The target was BLI1 from Candida glabrata, a subunit of biogenesis of lysosome-related organelles complex 1. The site was a helical surface formed by segments near the two ends of its sequence, with hydrophobic side chains flanked by charged ones. A 77-residue minibinder lay against it, mainly through its first and third helices.

Target sequence: MIKQDVQKCVDALQDFVDKEIGESVNLFSCKSRANNELLLNIDEKFQLKDKDELHQLGEQKIENQNKLQEIRNKVEYYEKLLTELEEAQKELEVRYKLVSKSK

Starting binder: SGEEERDMQLIGEKVQELVQLFIEIAVNGKASKKIASQVDKVISDLDKLAEKTGNKNLMEALAKVKENFENIKRKSQ

Backbone model:
């Protein structure tokens, strides 16, 4: 009875971490696609005639890459947290088994 | 940003602390008054962080935790 209520609490917290990872991965995919579209626009327009225009596209690419790195850092952090929560869940299973046997 | 990273790390630390407290409750078969107070404190801290950061996923998770924890407290009496 209490174990089931505890499991629901732990599941809710793990679901939070899963959602944060999924949202960050989706955002990463969207920004990666946007960066690829920017590169394709540059390729399609072999006739870039203005150094200012090329410079602006280059600056936009760098900004997008910086944002992608930030998202990657967030995903790495949450993946580590998820691993730690999974280890805690395994500890619960081991401790519960030991308590059950000692009865 | 530095503040956002610190908030995310604090959220993660509090979530991990909360899971450890729930594991202890499951092993003991009940929430003692001391452990229940610790759970309430951590939930309060996470509520403040959820409001500060506008993290709706955390708000949703905390609502579920609070509901199930009320059941745990009731069954521990």
């Amino acid at each position: 009875m209490i174990k089931q209520d505890v499991q629901k609490c732990v599941d809710a917290l793990q679901d939070f971490v899963d959602k944060e990872i999924g949202e960050s991965v989706n955002l990463f995919s969207c920004k990666s696609r946007a960066n690829n579209e920017l590169l394709l626009n540059i390729d399609e327009k072999f006739q870039l005639k203005d150094k200012d225009e090329l410079h602006q596209l280059g600056e936009q690419k760098i900004e997008n890459q910086n944002k992608l790195q930030e998202i990657r850092n967030k995903v790495e952090y949450y993946e580590k947290l998820l691993t730690e929560l999974e280890e805690a869940q395994k500890e619960l299973e081991v401790r519960y088994k030991l308590v059950s046997k000692s009865k | 940003s530095g503040e956002e990273e610190r908030d995310m790390q604090l959220i993660g630390e509090k979530v991990q602390e909360l899971v450890q407290l729930f594991i202890e409750i499951a092993v003991n078969g009940k929430a003692s008054k001391k452990i229940a107070s610790q759970v309430d404190k951590v939930i309060s801290d996470l509520d403040k962080l959820a409001e500060k950061t506008g993290n709706k996923n955390l708000m949703e998770a905390l609502a579920k935790v609070k509901e199930n924890f009320e059941n745990i407290k009731r069954k521990s009496q």

All structures and binding effects described here were inferred by computation, not observed in experiments. Each variant carried mutations in the binder and was compared with the incumbent, the best design up to that point.

## Variant 1

Asn55Phe + Asn57Ile weakened the modelled interaction and left no reliable pose. On the binder's third helix, Asn57 had lain against target Phe16 and Lys19 while hydrogen-bonding to Glu20 and Glu23; loop residue Asn55 had only grazed the target. Isoleucine cannot make those side-chain bonds, a plausible cost, although the phenylalanine may also have contributed.

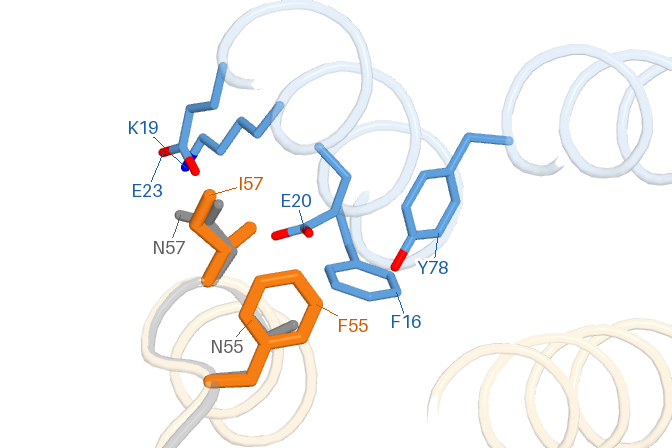
Asn55Phe + Asn57Ile laid onto the earlier pose near target Phe16, Lys19, Glu20 and Glu23, with old side chains gray, new ones orange and target residues blue. Each close-up shows one of several predicted models, with close polar atoms joined by dashes; a bond that most other predictions lack is treated as absent in the text.

## Variant 2

With Val19Gln + Gly29Ser, the modelled interface deteriorated, and the binder could not be placed with confidence. Its Val19, on the first helix, had packed against target Leu13 and Leu85, which offer an amide no side-chain partner. That seemed a likelier problem than the loop mutation, since Gly29 had scarcely reached target Ile2.

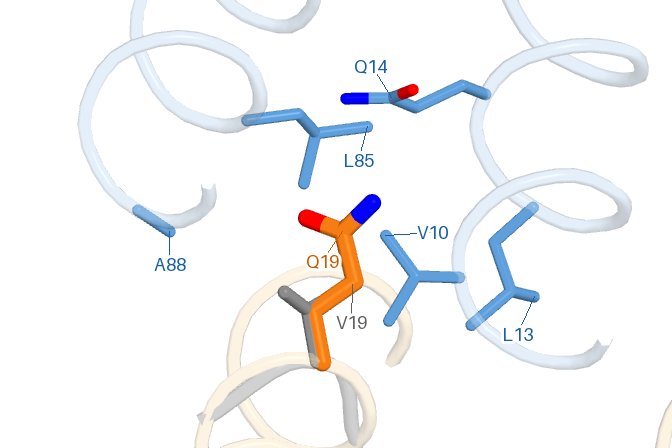
Val19Gln superimposed on the earlier pose, with target Val10, Leu13 and Leu85.

## Variant 3

Gln9Leu + Asn57Arg made the modelled interaction weaker, with the binding pose uncertain. Binder Gln9 had rested on target Tyr77 and bonded to it through the backbone, which leucine could in principle also do. Arginine at 57 might have suited the target's glutamates, but it is much longer than asparagine and would bring positive charge near target Lys19. Either mutation could have been responsible.

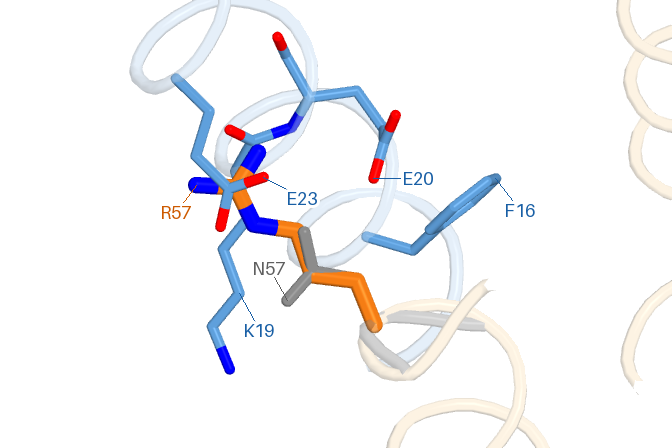
Asn57Arg overlaid on the earlier pose beside target Phe16, Lys19, Glu20 and Glu23.

## Variant 4

Val15Glu alone caused the modelled interface to deteriorate, and no dependable pose emerged. The valine had projected from the binder's first helix onto target Leu13 and Phe16. A carboxylate there would probably have to shed its water without finding a compensating charge.

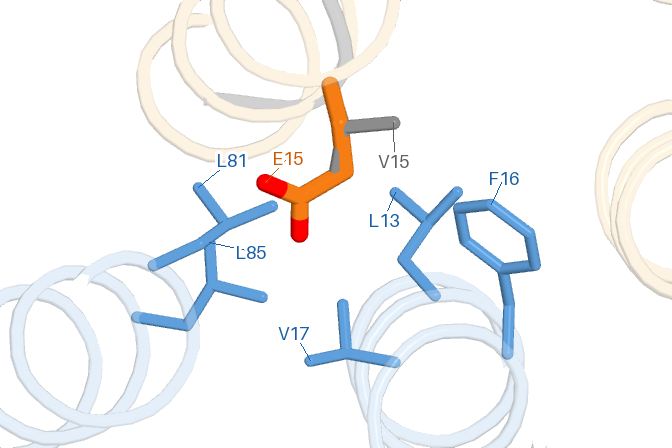
Val15Glu placed on the earlier pose among target Leu13, Phe16, Leu81 and Leu85.

## Variant 5

Met8Tyr made the modelled interaction much stronger. Near the start of the binder's first helix, methionine had packed against target Lys74, Tyr77 and Tyr78. Tyrosine kept the Lys74 and Tyr77 packing, gave up Tyr78, and added a hydrogen bond to the backbone of Lys74. A rigid ring tipped with a hydroxyl apparently anchored this end better than a flexible thioether. This variant became the incumbent.

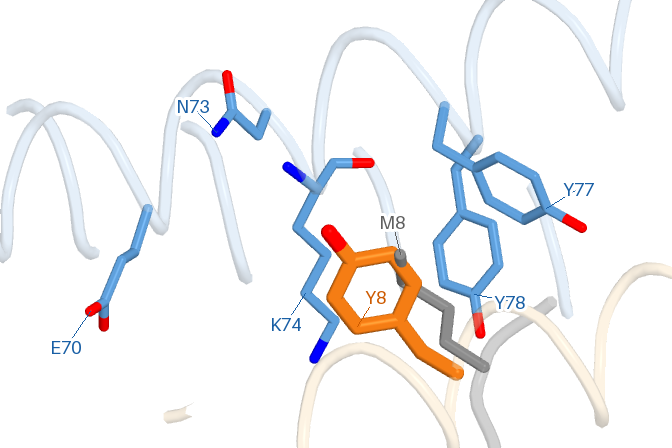
Met8Tyr beside target Lys74, Tyr77 and Tyr78.

## Variant 6

Ala26Glu + Ile72Thr left the modelled interaction essentially unchanged. At binder position 26, alanine had touched target Val6, whereas glutamate reached Lys3 and Leu92 without forming a salt bridge. Threonine at 72 kept isoleucine's contact with target Val6 and traded Asp5 for Ile2. Nearby gains and losses may have cancelled, and the incumbent stayed.

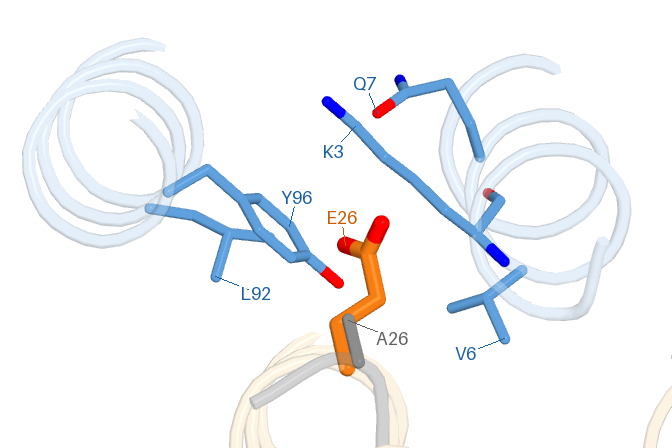
Ala26Glu with target Lys3, Val6 and Leu92.

## Variant 7

After Gly12Ser + Ile23Leu, the modelled interface was about as good as before. Binder Ser12 packed against target Tyr77 and Tyr78, where glycine had made little contact, and Leu23 met target Ala88 and Leu92 just as isoleucine had. The added packing may have been offset by the loss of binder Gln9's backbone bond and some of Val19's contacts. Neither mutation was kept.

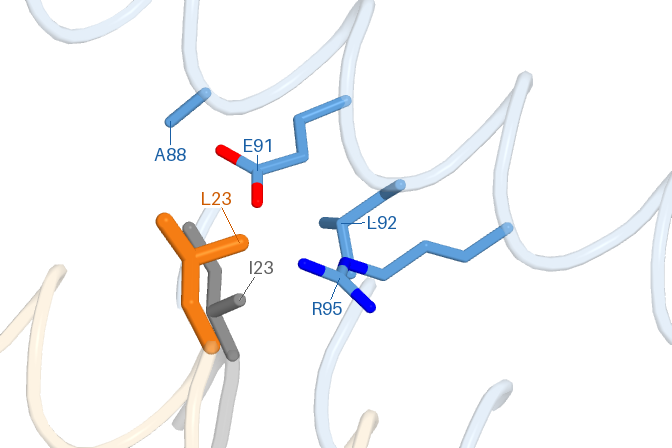
Ile23Leu near target Ala88, Leu92 and Arg95.

## Variant 8

Ala26Ser + Leu58Phe sharply weakened the modelled interaction, leaving the pose in doubt. Binder Ala26 had sat on target Val6, and Leu58 on target Phe16. Since position 26 had accommodated glutamate in another pair, polarity alone was an unconvincing explanation. Crowding by the larger ring at 58 was possible, but was not tested separately.

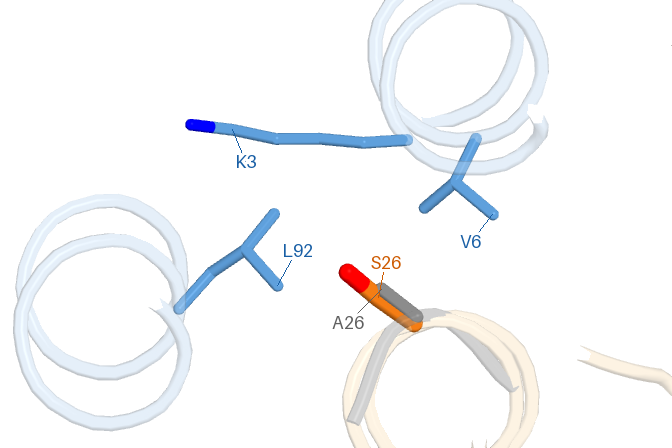
Ala26Ser mapped onto the earlier pose near target Lys3, Val6 and Leu92.

## Variant 9

The modelled interface deteriorated greatly with Tyr8Gly + Gly29Ile. Without a side chain, binder position 8 lost its packing and its bond to target Lys74, and merely brushed Tyr77 and Tyr78. Glycine also tends to destabilize helices. Isoleucine in the binder's loop reached target Val99, but any benefit was presumably outweighed by removing the ring.

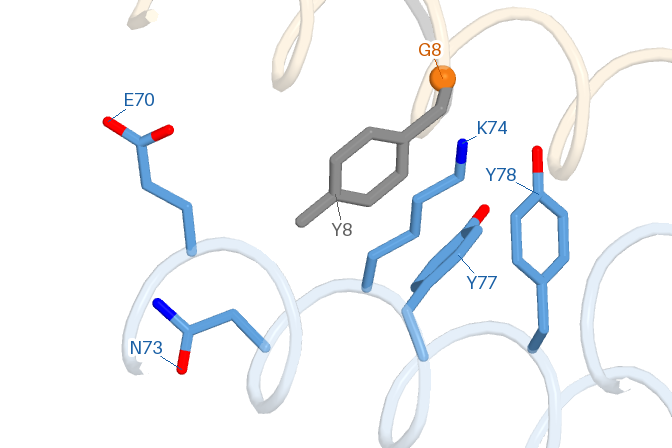
Tyr8Gly opposite target Lys74, Tyr77 and Tyr78.

## Variant 10

Phe22Gln + Lys75Met gave a far weaker modelled interaction and no trustworthy pose. Binder Phe22 had covered target Cys9 and Leu13, while Lys75, on the third helix, had touched target Ile2 and formed a salt bridge with Asp5. The pair put an amide on a hydrophobic patch and removed a complementary charge; either could have hurt.

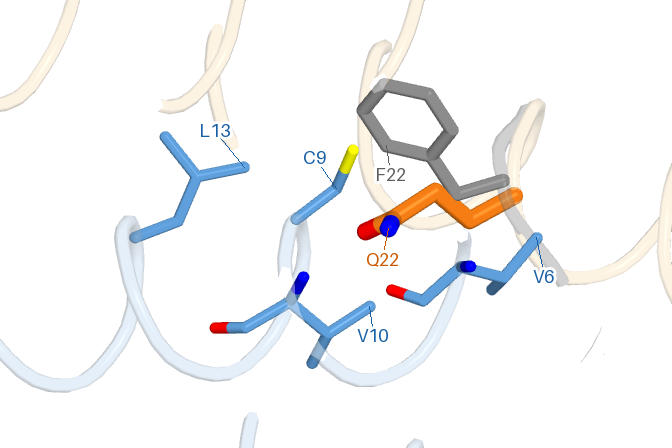
Phe22Gln laid onto the earlier pose with target Val6, Cys9, Val10 and Leu13.

## Variant 11

Gln20Arg + Asn55Ser improved the modelled interface. Binder Gln20 had only skimmed target Ala88, and arginine made no persistent contact. In the incumbent, Asn55 had hydrogen-bonded to target Glu20, a bond the serine lost. Binder Gln16 gained packing against target Leu81, but the contacts did not really explain the improvement. Both mutations were carried forward.

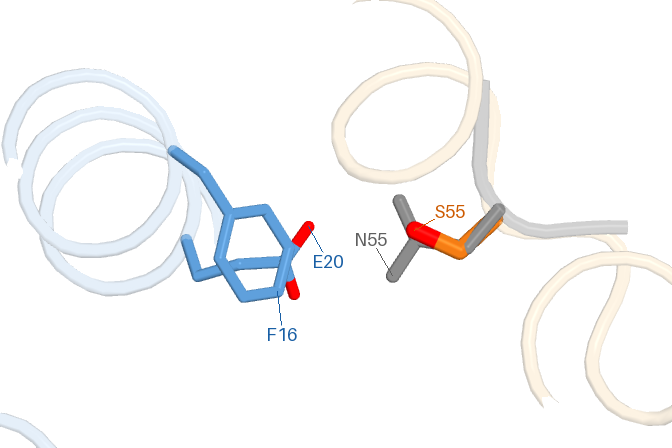
Asn55Ser next to target Phe16 and Glu20.

## Variant 12

Under Ser55Val + Lys64Tyr, the modelled interaction grew weaker. Valine stayed at the fringe of the site, as serine had. On the binder's third helix, Tyr64 kept lysine's contact with target Ala12 and added Lys8, but binder Glu60 lost its salt bridge to target Lys19. That loss may have mattered more than the extra packing.

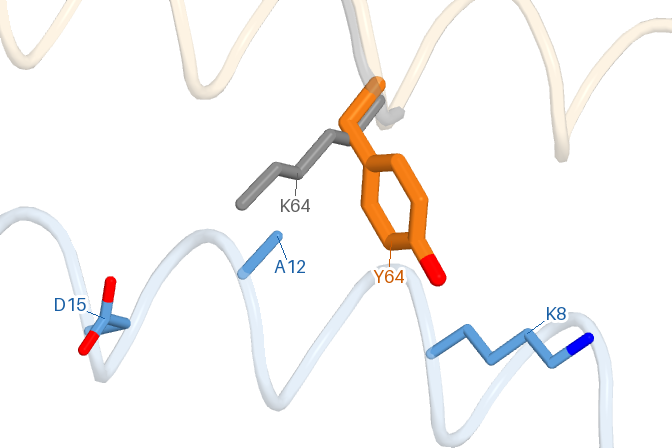
Lys64Tyr alongside target Lys8, Ala12 and Asp15.

## Variant 13

Asn71Gln + Ile72Leu led to a deterioration of the modelled interface. Binder position 71 remained barely in reach of target Asp5. Leu72 retained isoleucine's contacts with target Asp5 and Val6 and picked up Ile2, while binder Lys75 shifted its packing from Ile2 to Asp5. This reshuffling offered no clear reason for the result.

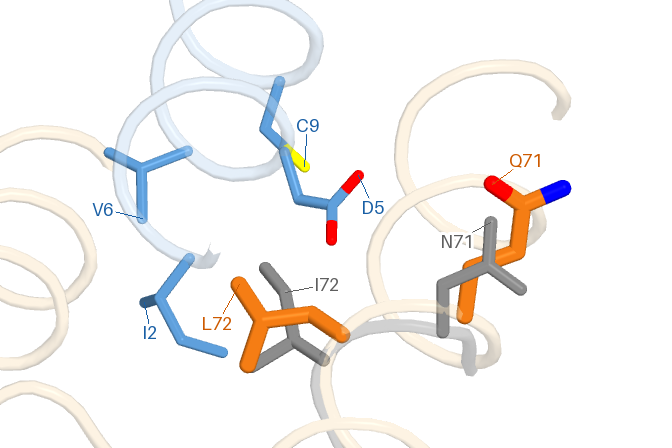
Asn71Gln + Ile72Leu with target Ile2, Asp5 and Val6.

## Variant 14

Tyr8Met + Asn68Leu weakened the modelled interaction. Methionine regained target Tyr78 but lost the bond to the Lys74 backbone, reversing the earlier gain in chemistry. Binder Leu68 added target Cys9 to the Lys8 contact that asparagine had made, while binder Val15 and Val19 lost some packing. The reversion at 8 was the likelier cause, given its effect when tested alone.

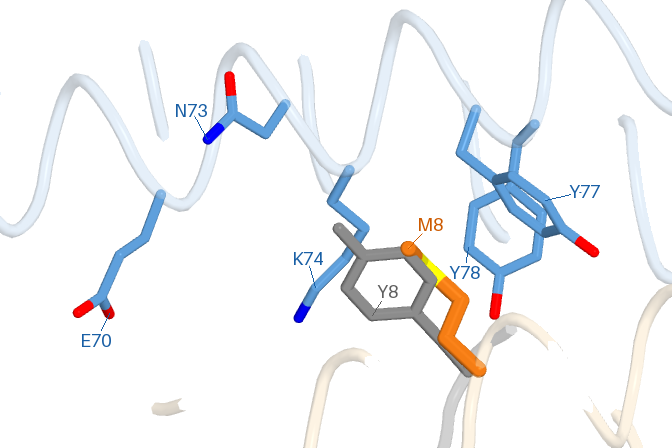
Tyr8Met near target Lys74, Tyr77 and Tyr78.

## Variant 15

With Glu5Arg + Tyr8Lys, the modelled interaction became much weaker. Neither residue at binder position 5 held a lasting contact. Lysine at 8 touched only target Tyr78, abandoning Lys74 and Tyr77, and binder Ser1 lost its backbone bond to target Glu70. A flexible, charged chain seemed a poor substitute for the ring, though the charge reversal at 5 may have added to the damage.

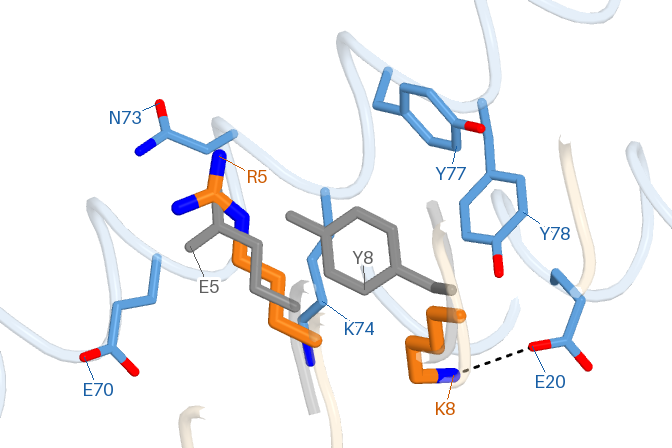
Glu5Arg + Tyr8Lys with target Glu70, Lys74, Tyr77 and Tyr78.

## Variant 16

Gln16Lys + Phe22Leu strengthened the modelled interaction. Binder Lys16 preserved glutamine's packing on target Leu81 and replaced its hydrogen bond to Glu84 with a salt bridge. The smaller Leu22 kept target Cys9 but no longer reached Leu13. Elsewhere, binder Glu13 gained a hydrogen bond to target Tyr77, and binder Val15 exchanged target Phe16 for Leu85. The charge pair was an attractive explanation, but the mutations were not separated, and both entered the incumbent.

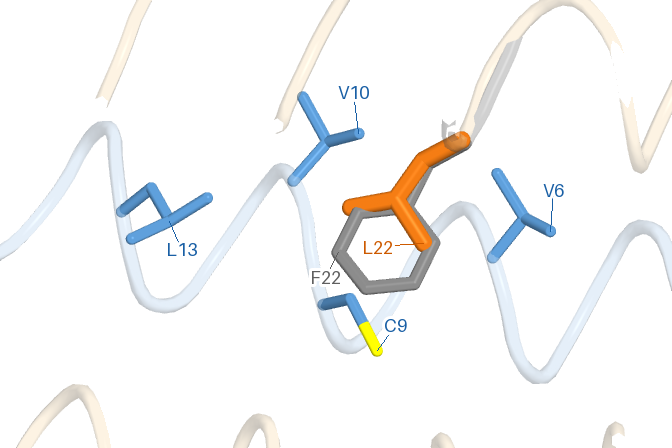
Phe22Leu facing target Val6, Cys9, Val10 and Leu13.

## Variant 17

The modelled interface deteriorated with Val19Met. Methionine kept valine's contact with target Leu85 and extended to Val10. Binder Val15 and Ala26 also gained contacts, while Ile25 came off target Val6. More contact did not mean a better fit: perhaps the longer chain disturbed how the first helix sat, or cost more to immobilize.

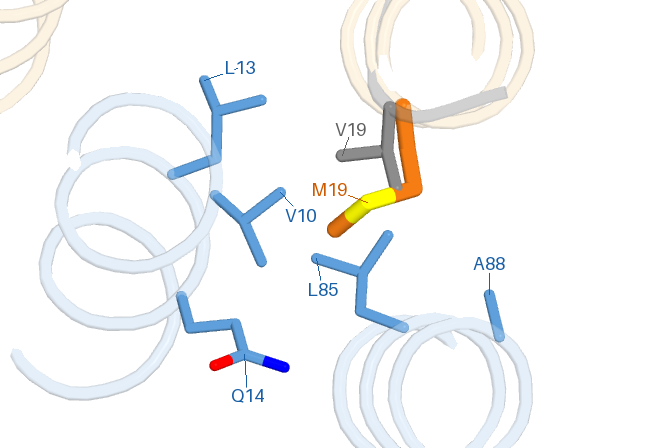
Val19Met among target Val10, Leu13 and Leu85.

## Variant 18

Val65Lys + Phe69Ser weakened the modelled interaction severely, and the pose became unreliable. Binder Val65 had packed from the third helix onto target Cys9 and Leu13, an unwelcoming place for a charge. Phe69 had hardly touched target Cys9, so its replacement may have acted through the binder's own core instead.

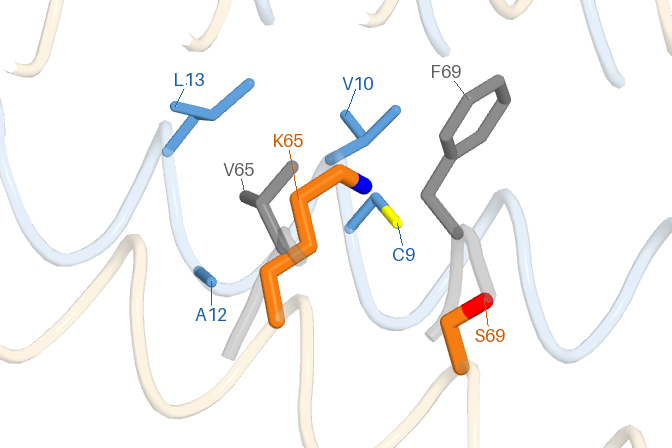
Val65Lys + Phe69Ser superimposed on the earlier pose near target Cys9, Ala12 and Leu13.

## Variant 19

Tyr8Met + Leu22Phe caused a large deterioration of the modelled interface. Methionine again packed on target Lys74, Tyr77 and Tyr78 without the backbone bond, and binder Ser1 and Glu13 lost their bonds to target Glu70 and Tyr77. Phe22 touched only target Cys9, as leucine had. Losing the tyrosine probably loosened this end of the first helix, while the phenylalanine's share remained unknown.

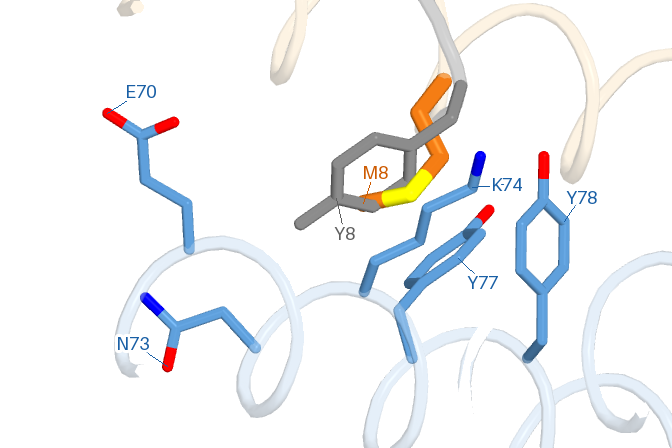
Tyr8Met with target Glu70, Lys74, Tyr77 and Tyr78.

## The best design

Variant 16 was the best overall, carrying Met8Tyr + Gln16Lys + Gln20Arg + Phe22Leu + Asn55Ser. Its modelled interaction was much stronger than that of the starting binder, and its interface was predicted with confidence.

Final binder: SGEEERDYQLIGEKVKELVRLLIEIAVNGKASKKIASQVDKVISDLDKLAEKTGSKNLMEALAKVKENFENIKRKSQ

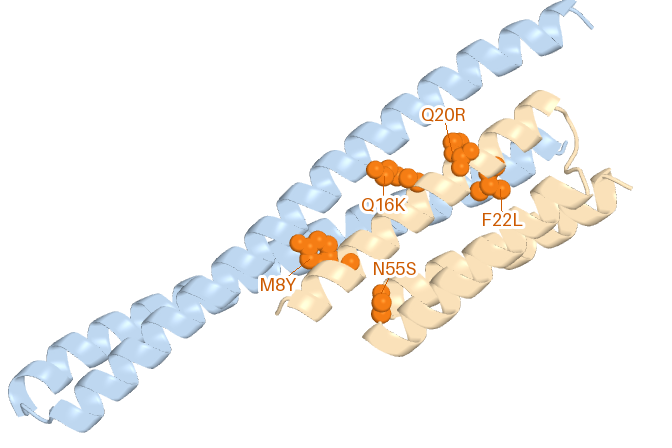
The final complex, with the target pale blue, the binder pale orange and side chains that differ from the start as orange spheres.

## What the target wants

The predictions favored tyrosine at binder position 8, packed against target Lys74 and Tyr77 and bonded to the Lys74 backbone. It was the only gain traced to a single mutation, and every variant that replaced it fared worse.

Along the middle of the interface, they favored hydrophobic side chains of modest size: binder Val15, Val19, Leu22 and Val65 against target Cys9, Leu13 and Leu85, with Leu58 on target Phe16 and isoleucine or leucine at 23 on target Ala88 and Leu92. The evidence was cleanest at 15 and 19, where valine beat glutamate and methionine respectively.

Around that strip, the favored design matched the target's polar groups. Binder Lys16, Glu24, Glu60 and Lys75 paired with target Glu84, Arg95, Lys19 and Asp5 respectively, and binder Asn57 hydrogen-bonded to target Glu20 and Glu23, although none of these was tested alone.

The predictions argued against putting charges or amides into the hydrophobic strip, giving up the polar partners at its rim, or enlarging a side chain merely to touch more of the target.